The starting design was a nanobody of 124 residues, modelled against inorganic triphosphatase. It lay across several strands of the target and the loops beside them, making most of its contacts through CDR3. All structures and binding effects described here were computed rather than measured, and could be mistaken.

Target sequence: MRQLEIELKLSVRPEAIKRIREKIICFRYTHFSLHKLSNIYFETVDHQLRRWDMGLRIRGCDGRYEMTIKTAGKVIGGLHQRPEYNVEINKLELNLLAFSREIWLKNTNIARLQSQLTTLFYTDFSREKWIVTYQGSEIKIVLYQGSIYAGARKKPIMEIELELKKGTLIELLEFVNIEGLRLANKSKAERGYSLVQHSDYDYIDTIYFLPHCNWHTMPIEQGLN

Starting nanobody: QVQLQESGGGLVQAGGSLRLSCAASGRTFNRYAMGWFRQAPGKEREFVAAIDGGNGDTYDADSVKGRFAISRDNAKNTVYLQMNSLKPEDTAVYYCAAGLVLRPRGKGFEDYYWGQGTQVTVSS

Folding the sequences together gives this model.
């Protein structure tokens, strides 16, 4: 059972990156290495995975590949939690049979499904992490920079996620008060789907509760980072 | 398990045209993005054009935009590169490639299947 946590997802204007870094170094912090991640997202032409409320990707990092499938989840207290299944693979090819059989309906022809999957979009981004102690609160900060690609179309990824590990929401909100940040309400997977459909966002497809807190963007757990 | 065979290269005068073909064998042809890279003597292999497997979207390098057109015939498991208004700078070995994603540049996901290449020479 996963613990409920307070997390903010915000879009970042390019000029705000310097401000974020400058604010972090004003406090006690731990910096983690920057990682470059690539992801390929898959779907069938008739959107079969979307109908099952599933997401499928291969992630590449440091010459290693990992397949991930997120399945239909449940909503707890306004958060949407989805089971995530991961399998490391040695070759850049789908192998759906490597996942546990229970994620599929009993009569699913897995080989046929796999033959119908194609690349929908892909992402390239850097991911950089800190843990900052701010006025007694402990805040995990993750900065994403890169791009989403769907054929010839391209959109930037410039996002920050802040997770309150310890302390109060007020301190998190004070910390995130940085010029050039705006609340984000879509996952990278949703943004990729929108890019494929030739729109910035063709509609908000998120089924989430946001209790009366406009700065809280539920990271869509169905989305694949 | 995908094998690629290029054809259609040759010698042509500047301003001329060629059509390259790449025949693919394998059961997953329609799943793969297909495309072309080229390598001039002494230079690194560079992206030319690609066509996606699913929706058939195409994309090409700026250096060939408007002059080259990529297409695919899934019934024949073949991808084509129509090259028009050829320039001496287009002289290179052209390689057919297949992968889940064909990237113009960058790192990751570059585990492609490659053909053996076909020479294109453009004389001035």
């Amino acid at each position: 059972m996963r613990q409920l946590e307070i997390e903010l997802k915000l879009s970042v204007r390019p000029e705000a990156i310097k401000r974020i870094r400058e604010k972090i170094i004003c406090f006690r912090y731990t910096h983690f290495s920057l990682h470059k991640l690539s992801n390929i997202y898959f779907e069938t032409v008739d959107h079969q995975l979307r109908r099952w409320d599933m997401g499928l990707r291969i992630r590449g990092c440091d010459g290693r590949y990992e397949m991930t499938i997120k399945t239909a989840g449940k909503v707890i207290g306004g958060l949407h939690q989805r089971p995530e299944y991961n399998v490391e693979i040695n070759k850049l090819e789908l192998n759906l049979l490597a996942f546990s059989r229970e994620i599929w309906l009993k009569n699913t022809n897995i080989a046929r499904l796999q033959s119908q999957l194609t690349t929908l979009f892909y992402t390239d981004f850097s991911r950089e992490k800190w843990i900052v102690t701010y006025q007694g609160s402990e805040i995990k900060i993750v900065l994403y920079q890169g791009s989403i690609y769907a054929g010839a179309r391209k959109k930037p990824i410039m996002e920050i996620e802040l997770e309150l590990k310890k302390g109060t929401l007020i301190e998190l909100l004070e910390f995130v008060n940085i010029e050039g940040l705006r609340l984000a309400n879509k996952s990278k997977a949703e943004r990729g789907y929108s890019l494929v459909q030739h729109s910035d966002y063709d509609y908000i497809d998120t089924i989430y509760f946001l209790p009366h807190c406009n700065w809280h963007t539920m990271p869509i757990e169905q989305g694949l980072n | 398990q995908v094998q690629l065979q290029e054809s259609g290269g040759g010698l042509v005068q500047a301003g001329g045209s060629l059509r390259l073909s790449c025949a693919a064998s394998g059961r997953t042809f329609n799943r793969y993005a297909m495309g072309w890279f080229r390598q001039a003597p002494g230079k690194e292999r560079e992206f030319v054009a690609a066509i996606d497997g699913g929706n058939g979207d195409t994309y090409d390098a700026d250096s060939v935009k408007g002059r080259f057109a990529i297409s695919r015939d899934n019934a024949k498991n073949t991808v084509y590169l129509q090259m028009n208004s050829l320039k001496p700078e287009d002289t290179a070995v052209y390689y057919c490639a297949a992968g889940l994603v064909l990237r113009p540049r960058g790192k990751g996901f570059e585990d492609y299947y490659w053909g053996q290449g076909t020479q294109v020479t453009v004389s001035s």

Residues are numbered sequentially along each chain, not by an antibody scheme. In CDR3, L100, V101 and F109 covered a largely hydrophobic target patch that included I40, F42, Y65, L92 and Y122. Binder R103 formed a salt bridge with target D124, and binder Y113 hydrogen-bonded to target E93. In CDR2, D57 paired with target R153 and Y59 rested on target G151 and A152, while R31 in CDR1 leaned on target L117. Each variant was built from, and compared with, the best design so far, called the template.

## Variant 1: D52Y

Binder D52, in CDR2, only grazed target G151. Replacing it with tyrosine seemed to help predicted binding, and D52Y entered the template. The ring settled against G151. Elsewhere, binder R31 gained contact with target T118 and binder F109 lost target I58. The larger, uncharged side chain probably covered surface that aspartate could hardly reach.

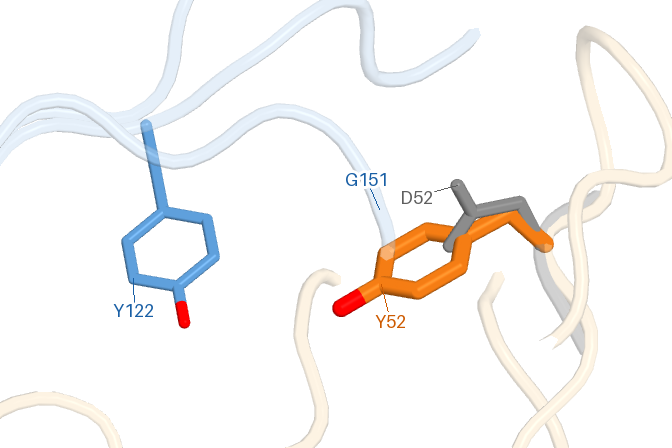
D52Y beside target Y122 and G151, with the old side chain gray, the new one orange and target residues blue. In every panel, a dashed line is a polar contact in that particular model; the text follows the consensus of the predictions, so the two can differ.

## Variant 2: Y32D

Binder Y32, in CDR1, brushed target L92 and E93. Our model suggested that aspartate here did not affect recognition, so the template kept tyrosine. D32 made no lasting contact. Binder R31 left target L117 and moved its hydrogen bond from the backbone of target Q114 to that of S115, while F109 regained target I58. The ring at 32 apparently contributed little at this stage.

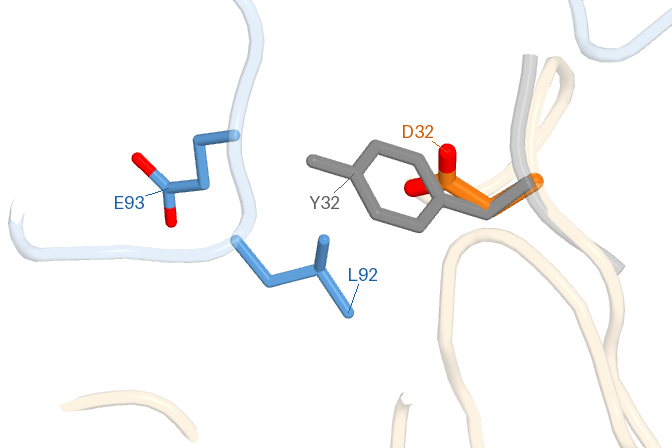
Y32D beside target L92 and E93.

## Variant 3: N55E

Binder N55, in CDR2, had no stable contact with the target. With glutamate in its place, recognition was predicted to deteriorate, and the replacement was dropped. E55 found no partner either. Binder R31 traded target L117 and T118 for L94, and binder D111 gained a hydrogen bond to target Y65. The added charge may have shifted how the nanobody sat, but the contacts did not clearly explain the loss.

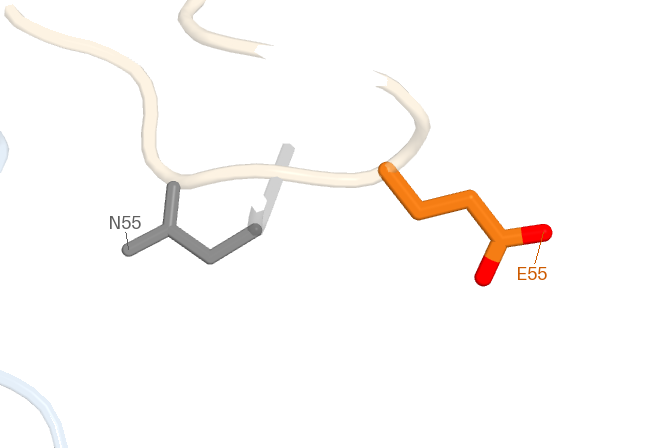
N55E, with the old binder laid onto the new pose and no target residue near enough to draw.

## Variant 4: R103F

In the template, binder R103 hydrogen-bonded to target S38, lay against Y122 and formed its salt bridge with D124. Phenylalanine here sharply lowered predicted affinity, so arginine stayed. F103 held none of these contacts and made no steady new ones. A rigid, nonpolar ring can neither pair with a carboxylate nor donate a hydrogen bond, which probably accounted for much of the loss.

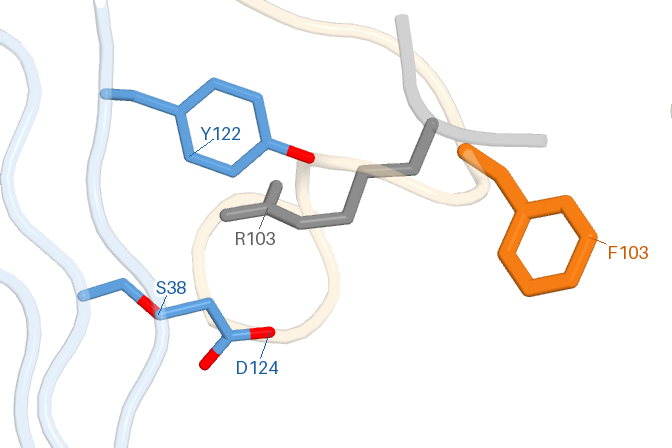
R103F beside target S38, Y122 and D124.

## Variant 5: N55T

Binder N55, still without a steady partner, was next replaced by threonine. Against the template, predicted binding came out equivalent, and asparagine remained. T55 likewise stayed out of regular contact. Since this small, neutral residue was tolerated, the earlier penalty more likely came from glutamate's charge or length than from losing asparagine.

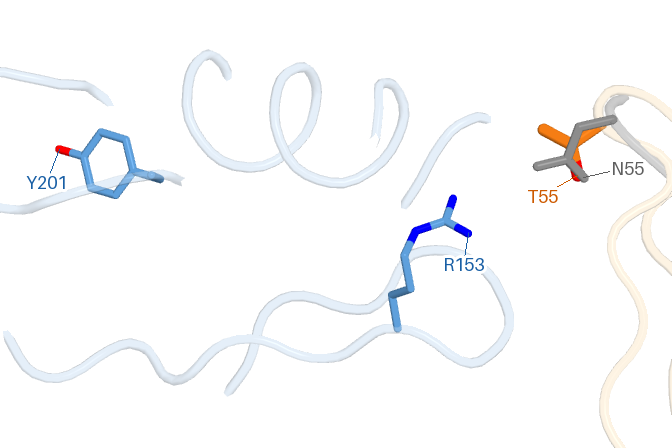
N55T with target R153 and Y201.

## Variant 6: Y59F

Binder Y59 rested on the target loop at G151 and A152, and phenylalanine removed only its hydroxyl. This seemed not to matter for predicted binding, and the template was unchanged. F59 kept A152 but not G151, and binder R31 lost target T118. The hydroxyl appeared dispensable, as might be expected of a group with no hydrogen bond to the target.

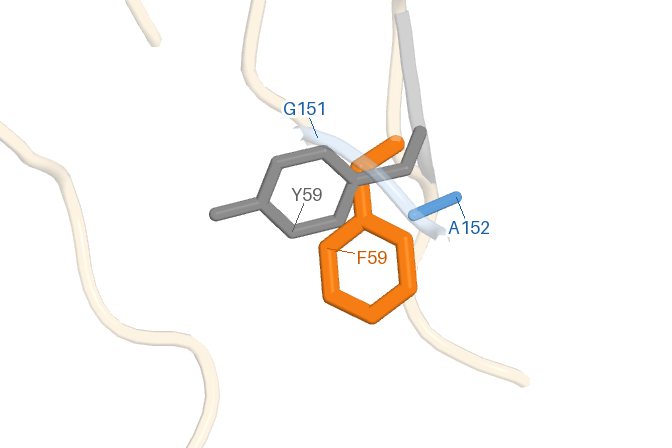
Y59F beside target G151 and A152.

## Variant 7: L100Y

Binder L100, in CDR3, sat against target I40, F42 and L92, with its backbone hydrogen-bonded to T119. Our model suggested that tyrosine enhanced recognition, and L100Y joined D52Y in the template.

Y100 preserved all those contacts, reached target E93 and hydrogen-bonded to the backbone of target L94. Binder D111 gained a hydrogen bond to target Y65, while binder R31 gave up target Q114, L117 and T118 for S115. Tyrosine probably suited this site because its ring could cover the hydrophobic patch while its hydroxyl reached a polar backbone group at the edge.

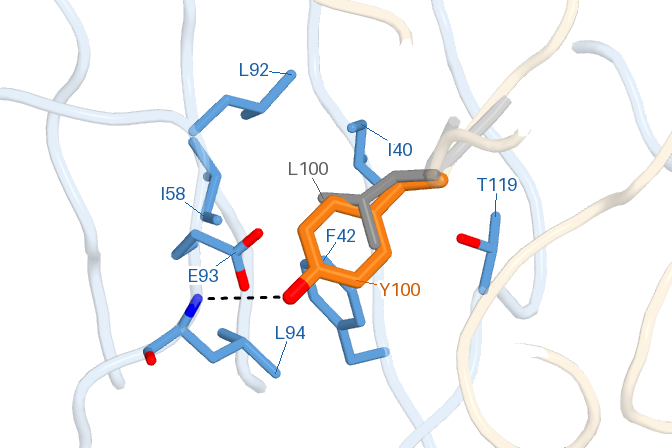
L100Y among target I40, F42, I58, L92, E93, L94 and T119.

## Variant 8: Y59H

In the new template, binder Y59 rested only on target A152. With histidine there, recognition was expected to continue unaltered, and the replacement was not kept. H59 touched both G151 and A152. Recovering the G151 contact was apparently not enough to make a difference.

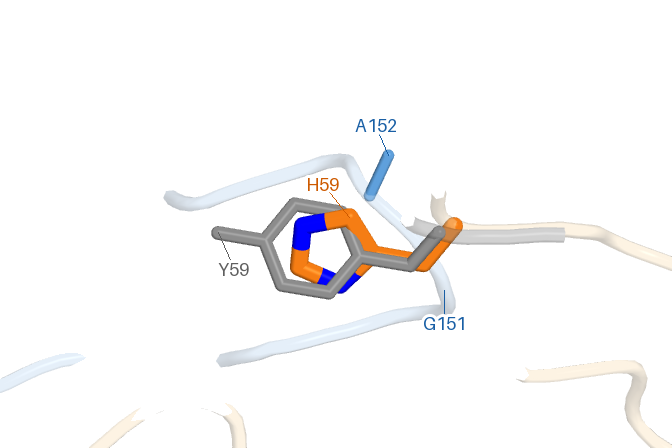
Y59H beside target G151 and A152.

## Variant 9: N30S

Binder N30, in CDR1, made only glancing contact with target T118. Shortening it to serine left predicted affinity about where it was, and the template kept asparagine. S30 touched T118 just as lightly, suggesting that neither small polar side chain did much at this edge of the interface.

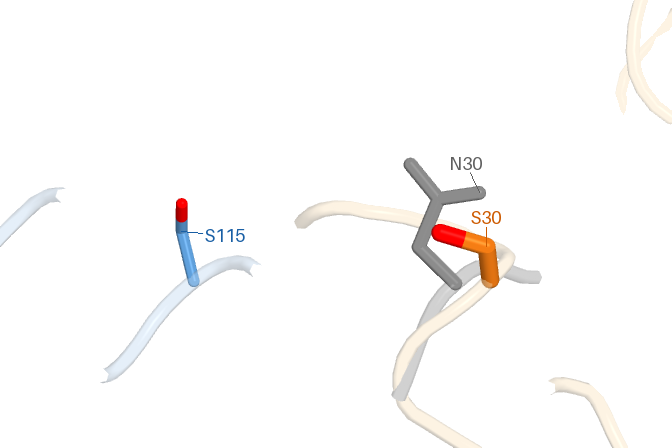
N30S near target S115.

## Variant 10: R103L

The steady contact of binder R103 was now its salt bridge with target D124, and leucine removed the charge. Compared with the template, predicted binding was far worse, and arginine again stayed. L103 did lie against target Y122, and binder D111 gained a hydrogen bond to the backbone of target L92, but these did not compensate. Both nonpolar replacements had lost the pairing with D124, making that the likeliest shared cause.

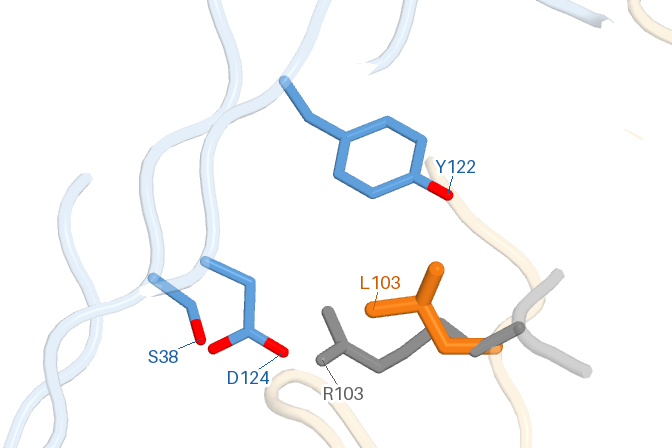
R103L beside target S38, Y122 and D124.

## Variant 11: R31T

Binder R31 lay against target S115 before threonine replaced it. In the predictions this seemed to have no bearing on binding, and it was not carried forward. T31 lost the S115 contact and hydrogen-bonded through its backbone to target T118. R31 had changed partners repeatedly across the variants, which fitted a mobile side chain on which little depended.

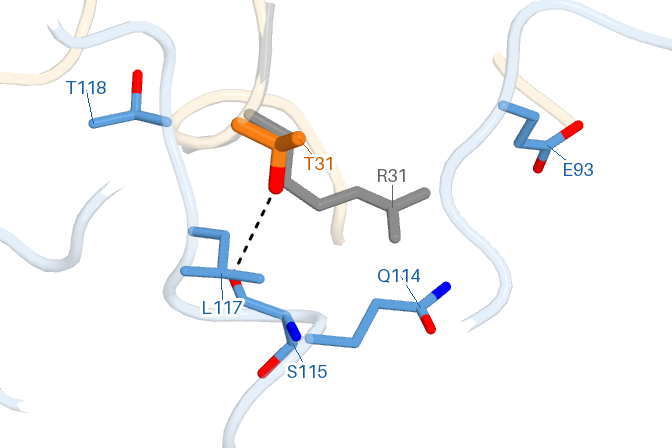
R31T among target E93, Q114, S115, L117 and T118.

## Variant 12: K107T

Binder K107, in CDR3, only skimmed target S38. Our model suggested that threonine made no difference to recognition, so lysine remained. T107 formed a backbone hydrogen bond to S38. A new hydrogen bond need not bring a net gain, because its partners usually give up bonds to water, and that may have applied here.

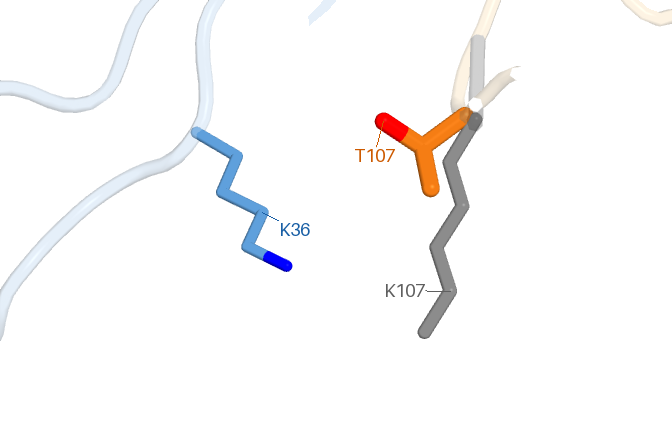
K107T near target K36.

## Variant 13: Y59P

Binder Y59, still resting on target A152, was replaced by proline. Recognition was predicted to improve, and Y59P entered the template. P59 fitted against both G151 and A152. Histidine had reached the same residues without benefit, so the contacts alone did not explain the gain. Proline's compact ring may have suited this small target loop better than any of the aromatic rings, or its restricted backbone may have steadied the end of CDR2.

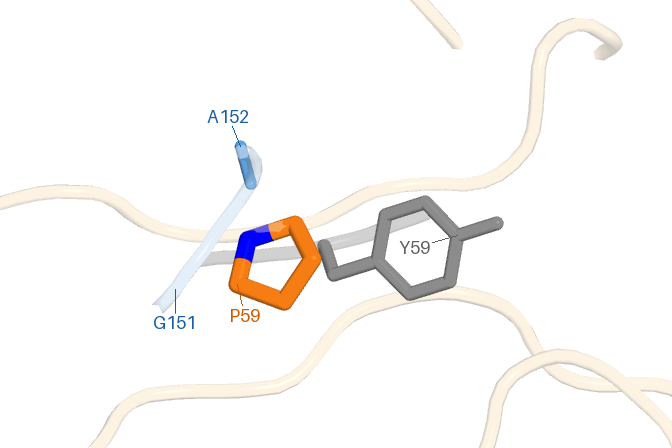
Y59P beside target G151 and A152.

## Variant 14: G54N

Binder G54, in CDR2, lay just within reach of target V45 and T118. Asparagine here kept computed affinity essentially unchanged, and glycine was retained. N54 pressed against T118 and hydrogen-bonded to the backbone of target T119. Losing glycine's backbone freedom, or burying a polar amide, may have offset these additions.

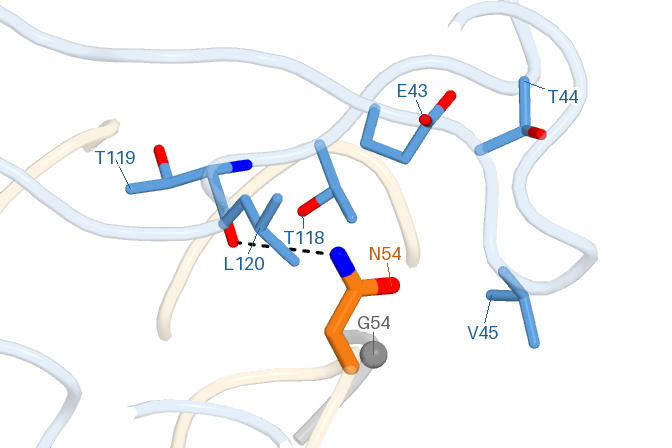
G54N among target E43, T44, V45, T118, T119 and L120.

## Variant 15: L102I

Binder L102 had no persistent target contact, despite lying between V101 and R103 in CDR3. With isoleucine there, predicted binding was equivalent to the template's, and leucine stayed. I102 just grazed target Y122, so rearranging the branch of this side chain probably changed little at the interface.

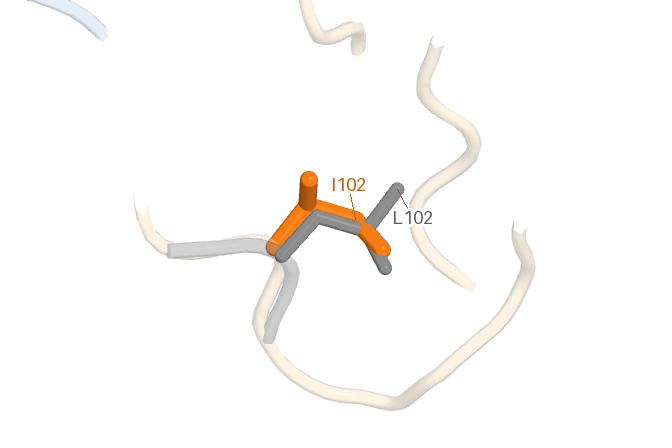
L102I, with no target residue near enough to draw.

## The resulting design

The best design was D52Y/L100Y/Y59P. It was predicted to bind far better than the starting nanobody, and its interface was modelled with confidence.

Final nanobody: QVQLQESGGGLVQAGGSLRLSCAASGRTFNRYAMGWFRQAPGKEREFVAAIYGGNGDTPDADSVKGRFAISRDNAKNTVYLQMNSLKPEDTAVYYCAAGYVLRPRGKGFEDYYWGQGTQVTVSS

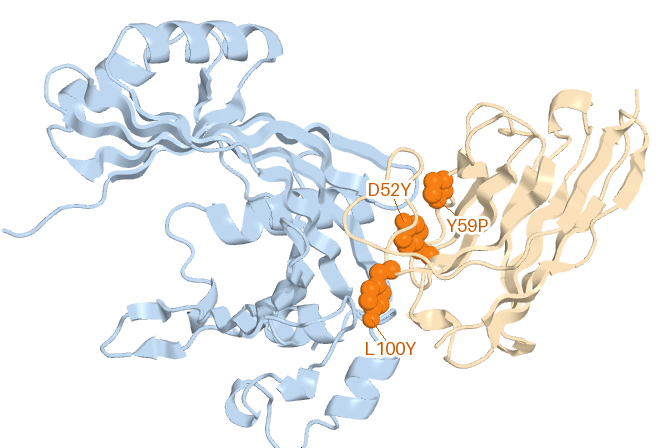
The whole final complex, with the target pale blue, the binder pale orange and the side chains of D52Y/L100Y/Y59P as orange spheres.

## What the predictions favored

The predictions favored a CDR3 that combined hydrophobic coverage with specific polar contacts. Tyrosine at binder position 100 covered target I40, F42, L92 and E93 while hydrogen-bonding to L94 and T119. Arginine at 103 paired with target D124 and also engaged S38 and Y122. Binder V101 and F109 completed the hydrophobic surface, and D57 in CDR2 paired with target R153, although these positions were never varied.

In CDR2, the predictions preferred tyrosine to aspartate at 52, where the ring finally lay against target T119, and proline to an aromatic residue at 59, against target G151 and A152. The replacements tried at binder positions 30, 31, 32, 54, 102 and 107 made little difference, even when they added contacts. The changes to avoid, as far as predicted binding showed, were glutamate at 55 and, above all, a nonpolar side chain in place of R103.